# Fitting a minibinder against the strands and loops of an SRPBCC protein

An arginine sits on a strand of this target, an SRPBCC family protein from Actinomycetes, where the starting minibinder meets it with acidic side chains and a tyrosine. Nearby lie exposed backbone and a patch of hydrophobic residues. All structures and outcomes here come from computation, and none has been measured in an experiment.

Target sequence: MPLPIVGTLFYSGPPLHVLHDDYAKQGRIDDRAPVVAAAEVDVDAPPATVWRLLSDVAAWPSWNTDIKSVTLDPAVAVDAAFHWKNGASSIRSRFAVVAAERELTWTGVSTGIRAVHRNTLEPLPGGGVRLRSEESMAAPLIGVIFPSGVLQRSLRKWVEQLKRTAEAA

Starting binder: MIKLDDGYSLEVVSIIKEEEFTALSGMVYDKDNKLVALGNLTLYNDGEFDFVVPPLDKKNAEDIKKEFIEAAIEILEKEKKQ

In silico complex, binder last:
Amino acid sequence: MPLPIVGTLFYSGPPLHVLHDDYAKQGRIDDRAPVVAAAEVDVDAPPATVWRLLSDVAAWPSWNTDIKSVTLDPAVAVDAAFHWKNGASSIRSRFAVVAAERELTWTGVSTGIRAVHRNTLEPLPGGGVRLRSEESMAAPLIGVIFPSGVLQRSLRKWVEQLKRTAEAA
Amino acid sequence: MIKLDDGYSLEVVSIIKEEEFTALSGMVYDKDNKLVALGNLTLYNDGEFDFVVPPLDKKNAEDIKKEFIEAAIEILEKEKKQ
Repeated sequence: MPLPIVGTLFYSGPPLHVLHDDYAKQGRIDDRAPVVAAAEVDVDAPPATVWRLLSDVAAWPSWNTDIKSVTLDPAVAVDAAFHWKNGASSIRSRFAVVAAERELTWTGVSTGIRAVHRNTLEPLPGGGVRLRSEESMAAPLIGVIFPSGVLQRSLRKWVEQLKRTAEAA
Repeated sequence: MIKLDDGYSLEVVSIIKEEEFTALSGMVYDKDNKLVALGNLTLYNDGEFDFVVPPLDKKNAEDIKKEFIEAAIEILEKEKKQ
């Protein structure tokens, strides 16, 4: 008699390719994931400025204090891979959406965690842009290991550092 | 339950097999069957790996992490073969 507890308590999430093709590429994160967060900020800078900072992933370490390195192969394009180090985490990612001045979204894996990180830009009246970043992370036991509050703080820092950099440009 | 060194044991919670990696989630217990850590480890096809092992027993955290990593890699390498 195995109880059905494993399926409900140990949510593993979709396989990475399903997450990539059926969630990330479709404008969605995995809302059923045990770890989900979002952050949003209004940036007083042109959408092109914000897009440049967001999409030049090799330059992320120059403005994000936690990101140590980004290795991109070959370029920022749909389905292109990149490997990056964010704090102590080494992450293997692949772009799902590359829509200039509108959206940059990727999927990734680190420590058994499969994630969708979706960044969207919405033009504001008066020439600014609303940057929204949202992320889902799934793995067994992840809610104990990496609570949503930790992810929330990471996303807040991400959008605020990008805002500061864009507005200073 | 897999026996490790120094009376530790590992309970494998899940093994995830995907095209580019395999991953293991587990719980580590001490000689008195007290839960002393949780761990996740990913083994990539190129032989690199990453992990997170938040300790519940901070006094022995480095030993517990080492035992988990060594056991998880061994298990996952066997899983990659079939």

That arginine is the target's R92. The binder has 82 residues, so any higher number belongs to the target, and lower-numbered target residues are marked as such. Edits are always to the binder, and each variant is made from the running best and compared with it.

## Around R92 and the middle of the sheet

Q: Strand 4's N40 grazes T111, A139, P140 and I145, its neighbor Y44 rests against R92, and strand 5's F51 just brushes T111. What happens with N40→L, Y44→Q and F51→Y?

A: Predicted binding is greatly reduced. L40 settles against T111, I113 and I145, Q44 hydrogen bonds to R92, and Y51 stays marginal. But D46 loses its salt bridge to R92, M27 leaves L141, and E18 loses touch with the target's P15. Those losses may outweigh the local gains, though no single edit can be blamed.

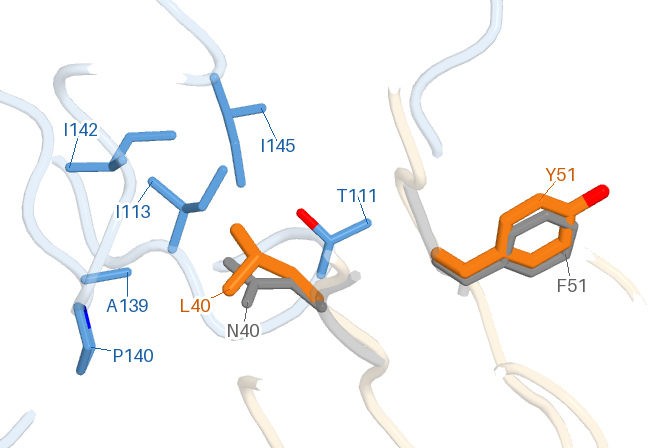
N40→L and F51→Y near the target's T111, I113, P140 and I145, with old side chains gray, new ones orange and target residues blue. Throughout, dashed lines are the polar contacts of just the one model drawn; the text follows the consensus of the predictions, so the two can differ.

Q: L38 on strand 4 touches V144, the loop residue D46 pairs with R92, and D50 on strand 5 lies against S110 and T111, hydrogen bonding to the T111 backbone. How do L38→I, D46→H and D50→S fare?

A: Predicted affinity is far lower, and the binder can no longer be placed reliably. Losing an acid beside R92 is a plausible cause, but the edits are not separated and there are no trustworthy new contacts to inspect.

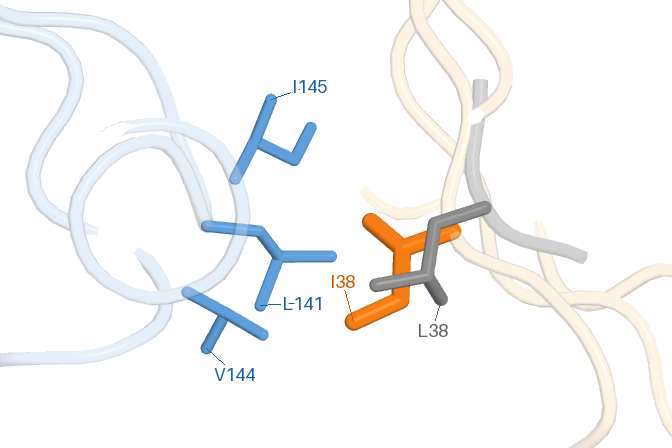
L38→I beside the target's L141, V144 and I145.

Q: Y44 leans on R92 while D46 balances its charge. What follows from Y44→D and D46→P, which move the acid from loop to strand?

A: Predicted binding is reduced, and the binder shifts on the target. D44 only skims R92 and T111, and P46 makes no lasting contact. V13 and E20 find new partners, but E20's salt bridge to R94, E18's bond to the backbone of the target's L16 and M27's contact with L141 all disappear. An acid near R92 apparently cannot stand in for the original ring and salt bridge.

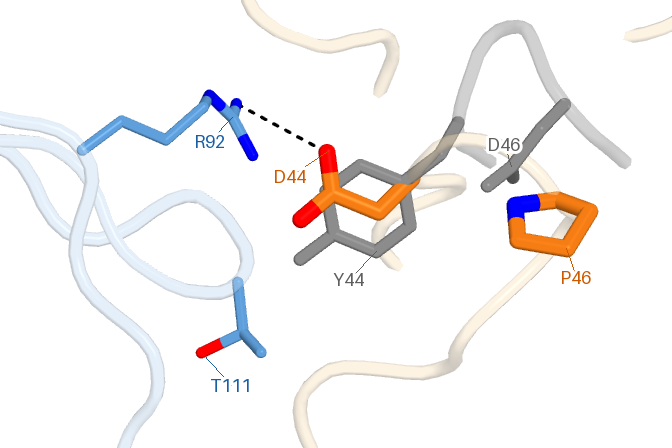
Y44→D and D46→P near the target's R92 and T111, with the old binder laid onto the new pose.

## The binder's helix

Q: K78, on the helix, has no persistent contact with the target. What does the charge reversal K78→E do?

A: Predicted binding is essentially unchanged. E78 is equally uninvolved, which probably explains why its charge matters so little. The starting design remains the running best.

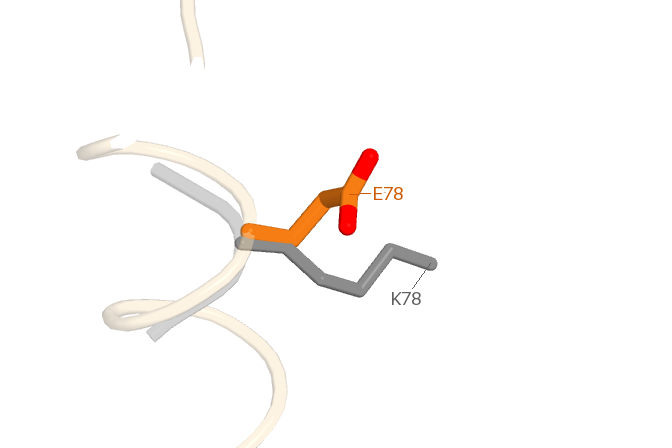
K78→E, with no target residue close enough to be drawn.

## Strand 3 and the contacts around the target's L16

Q: On strand 3, A23 scarcely reaches G112 and S25 touches P140, while strand 5's D50 holds the T111 backbone. What comes of the larger side chains in A23→T, S25→W and D50→E?

A: The variant has lower predicted affinity. T23 meets G112, W25 spreads over P140, L141 and I145, and E50 keeps the backbone bond but loses S110. Meanwhile M27, L38 and V52 lose their respective contacts with L141, V144 and I145. The tryptophan may be displacing its neighbors from the hydrophobic patch, although it is not tested alone.

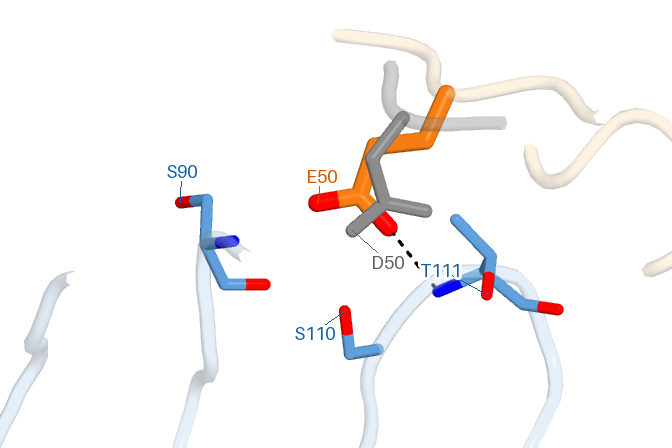
D50→E beside the target's S90, S110 and T111.

Q: F21 on strand 3 lies against the target's L16, V109 and R114. On strand 5, F49 has no regular target partner and F51 grazes T111. What is the effect of F21→A, F49→P and F51→P?

A: Predicted binding is sharply reduced, with no dependable placement of the binder. Proline lacks the backbone NH used in sheet pairing, so two in one strand could disturb the fold. The missing ring at 21 is another candidate, and this variant cannot distinguish them.

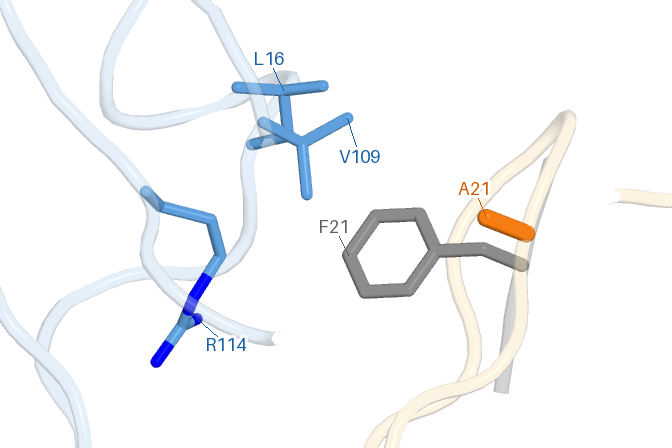
F21→A beside the target's L16, V109 and R114.

Q: E18 on strand 2 touches the target's P15 and L16 and hydrogen bonds to that leucine's backbone. What does E18→A do on its own?

A: Predicted affinity is much lower, and no convincing binding position emerges. Here the loss belongs to a single edit. Alanine has neither glutamate's reach nor its carboxylate, which suggests that E18 anchors this end of the interface.

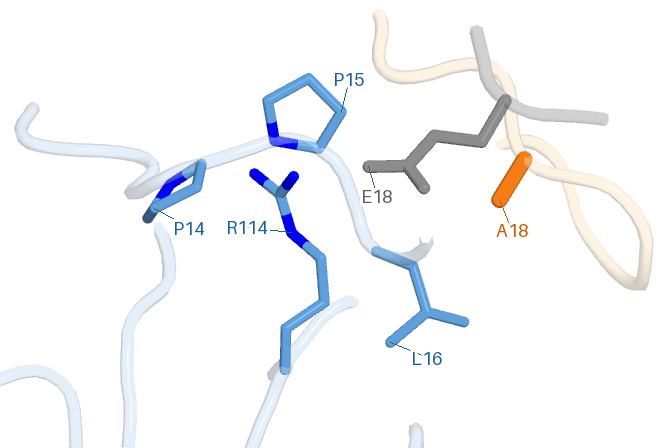
E18→A beside the target's P14, P15, L16 and R114.

## The patch at V144 and I145, and across to R114

Q: E11 on strand 2 has no lasting target contact. On strand 5, V52 touches T111 and I145, and P54 touches I145. How does the binder respond to E11→Q, V52→I and P54→K?

A: Predicted binding is improved, and this variant becomes the running best. I52 keeps valine's partners, while K54 lies along V144 and I145 and hydrogen bonds to the V144 backbone. L38 also reaches I145, and N40 bonds to the P140 backbone. Q11 stays uninvolved, so a closer fit around the patch is the likely explanation, though the credit goes to the group.

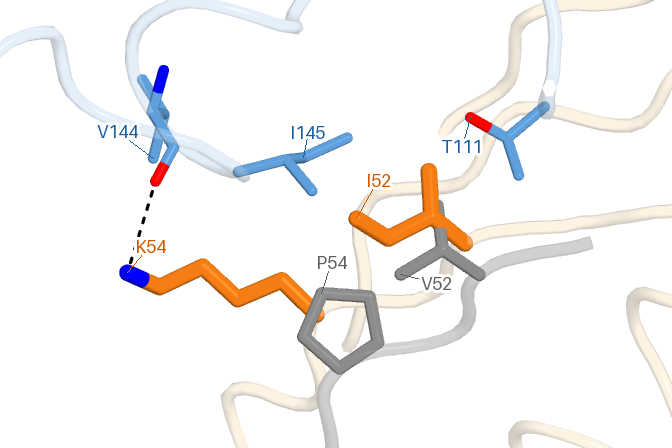
V52→I and P54→K against the target's T111, V144 and I145.

Q: E18 now forms a salt bridge with R114 besides holding the target's P15 and L16. Strand 3's M27 touches the target's F10 and L141, and I52 touches T111 and I145. What about E18→I, M27→H and I52→M?

A: Predicted binding is heavily reduced, leaving the binder's position uncertain. Isoleucine cannot pair with R114, and the loss fits the earlier result for alanine at 18. The other edits may contribute too.

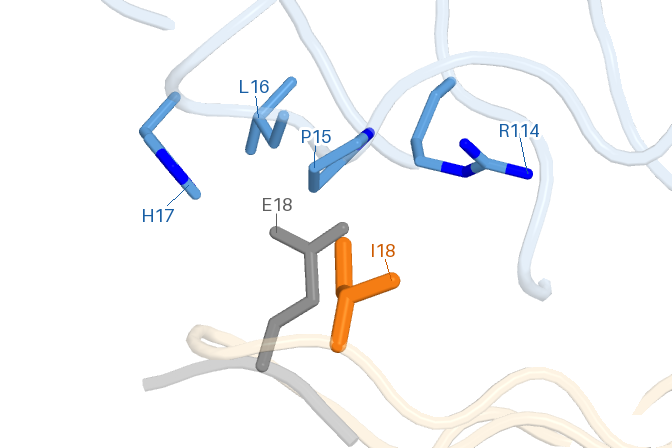
E18→I near the target's P15, L16, H17 and R114.

Q: L38 now rests against L141, V144 and I145. What does L38→M change?

A: Predicted affinity is about the same, so the running best keeps leucine. M38 touches the same residues, suggesting that either of these similarly sized hydrophobic side chains suits the patch.

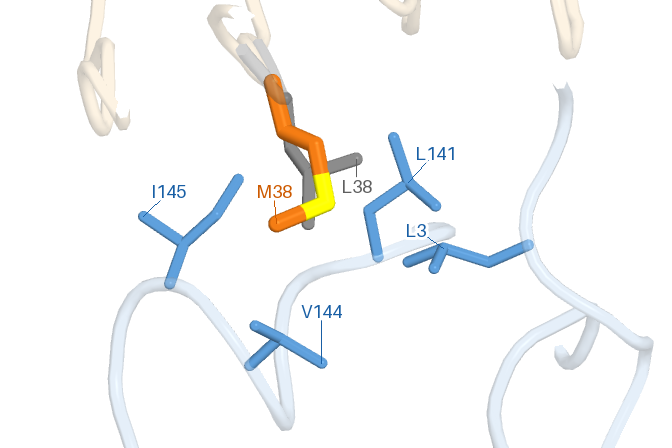
L38→M beside the target's L3, L141, V144 and I145.

Q: E18 holds the target's P15, L16 and R114, F21 lies against V109 and R114, and F51 brushes T111. Where do E18→A, F21→I and F51→E lead?

A: They give far lower predicted affinity and no reliable model of the complex. E18→A alone did the same to the starting design, so it could account for the result, and little can be learned about the other edits.

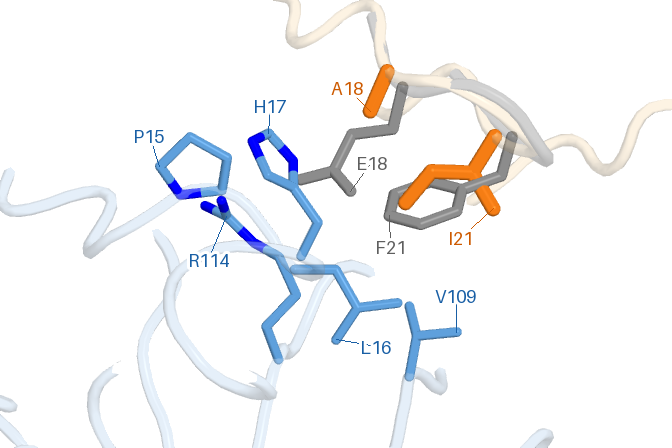
E18→A and F21→I near the target's P15, L16, H17, V109 and R114.

## Opposite T111

Q: D50 sits against S110 and T111 and bonds to the T111 backbone. What happens with D50→H?

A: Predicted binding is reduced. H50 still touches T111 but bonds to the S90 backbone instead and loses S110, while Y44 gains a bond to the V109 backbone. The bulkier ring seems to fit poorly with the original hydrogen bond to T111.

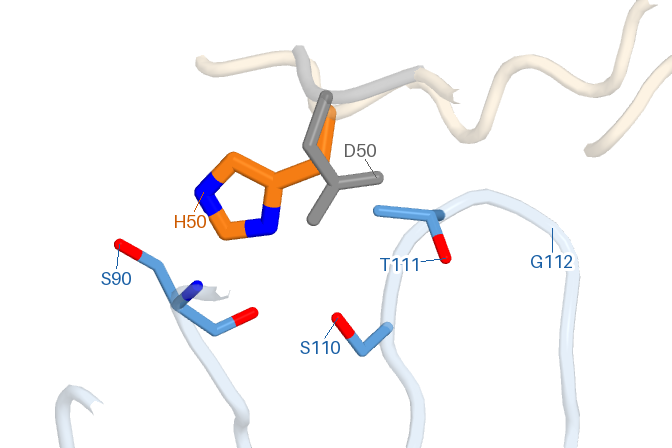
D50→H among the target's S90, S110, T111 and G112.

Q: From the same aspartate, with the same hold on S110 and T111, what does D50→S do?

A: This leaves predicted binding effectively unchanged, and D50 stays in the running best. S50 loses S110 but keeps the T111 backbone bond, and Y44 gains contact with V109, including a backbone bond. Taken with histidine, this suggests that compact size and the bond to T111 matter more than negative charge.

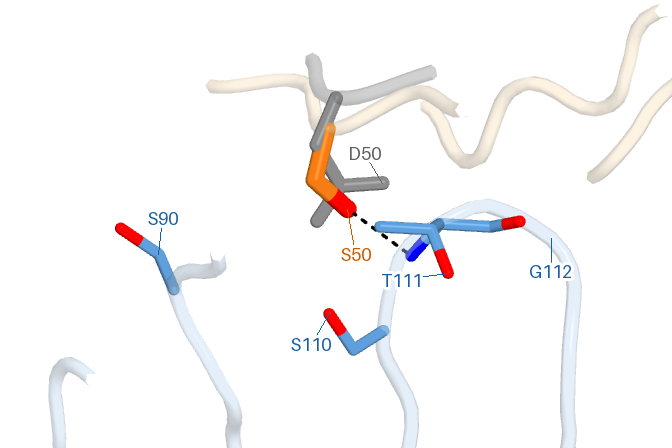
D50→S among the target's S90, S110, T111 and G112.

## Facing V109, G112 and R114

Q: A23 only skims G112, and F51 only skims T111. What results from A23→L and F51→P?

A: Predicted affinity is higher, and both edits enter the running best. L23 lies against G112 and R114, while P51 remains peripheral. N40 reaches G112 and Y44 bonds to the backbones of S90 and V109, although E20's salt bridge to R94 is lost. Leucine plausibly fills the space beside the target's glycine, but the proline could also help by adjusting strand 5. Evidently proline at 51 can be accommodated.

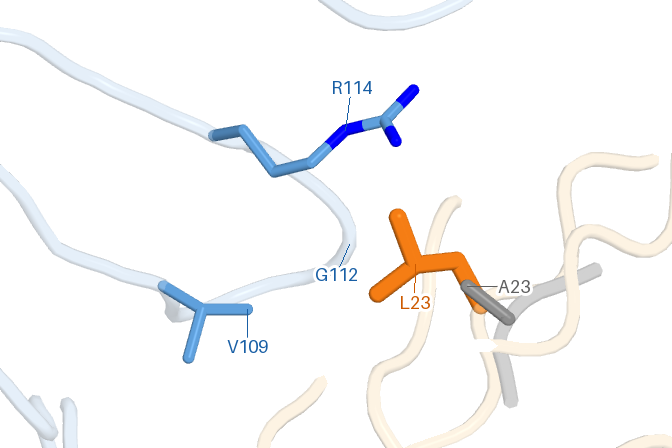
A23→L beside the target's V109, G112 and R114.

Q: With L23 nearby, F21 touches the target's L16, V109 and R114. What does F21→A do by itself?

A: Predicted binding is improved, and the edit is carried forward. A21 just grazes V109, but L23 now reaches that valine, E18 lies against R114, and E20 regains its salt bridge to R94. Some contacts go: E18 with the target's P15, N40 with G112, and Y44's packing against V109. Removing the ring may give its neighbors room to settle. The earlier loss with F21→A came without L23 and with a proline at 49, so the edit's value may depend on its surroundings.

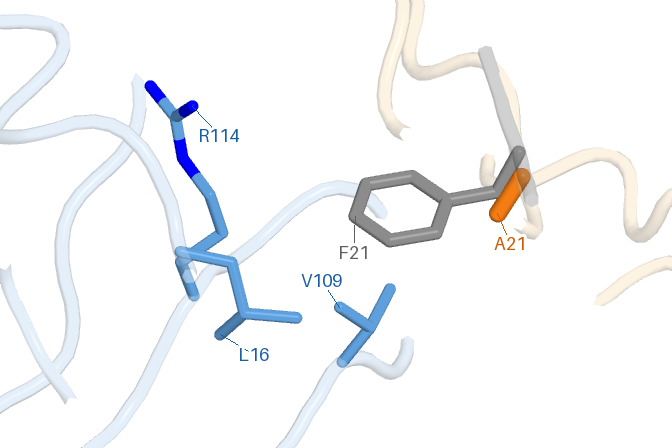
F21→A beside the target's L16, V109 and R114.

## What this target wants

The best design overall carries E11→Q, F21→A, A23→L, F51→P, V52→I and P54→K. Its predicted affinity is far higher than the starting binder's, and its interface is modelled with confidence.

Final binder: MIKLDDGYSLQVVSIIKEEEATLLSGMVYDKDNKLVALGNLTLYNDGEFDPIVKPLDKKNAEDIKKEFIEAAIEILEKEKKQ

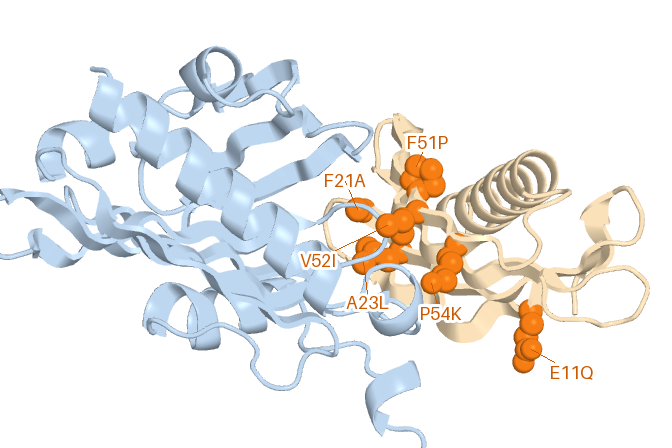
The final complex, with the target pale blue, the binder pale orange and side chains that differ from the start shown as orange spheres.

The predictions favor glutamate at binder position 18, where it bonds to the backbone of the target's L16 and pairs with R114. Every variant replacing it shows a large predicted loss. Acids also meet the other basic residues: E20 pairs with R94, D46 with R92, and E48 with K85 and R92. Y44 supports this region by resting on R92 and bonding to target backbone, and variants that replace Y44 or D46 fare worse, though always with more than one edit.

In the middle, the predictions favor leucine at 23 across V109, G112, I113 and R114, with a small residue beside it at 21. N40 and T42 supply hydrogen bonds to target backbone. Position 50 suits a compact polar residue, aspartate or serine, that keeps the bond to T111. At the hydrophobic patch, leucine or methionine serves at 38, together with isoleucine at 52 and a lysine at 54 that reaches the V144 backbone.

The predictions argue against removing E18 or putting histidine at 50. More tentatively, since these come only in combinations, they disfavor tryptophan at 25, proline at 49 and stripping the residues that surround R92.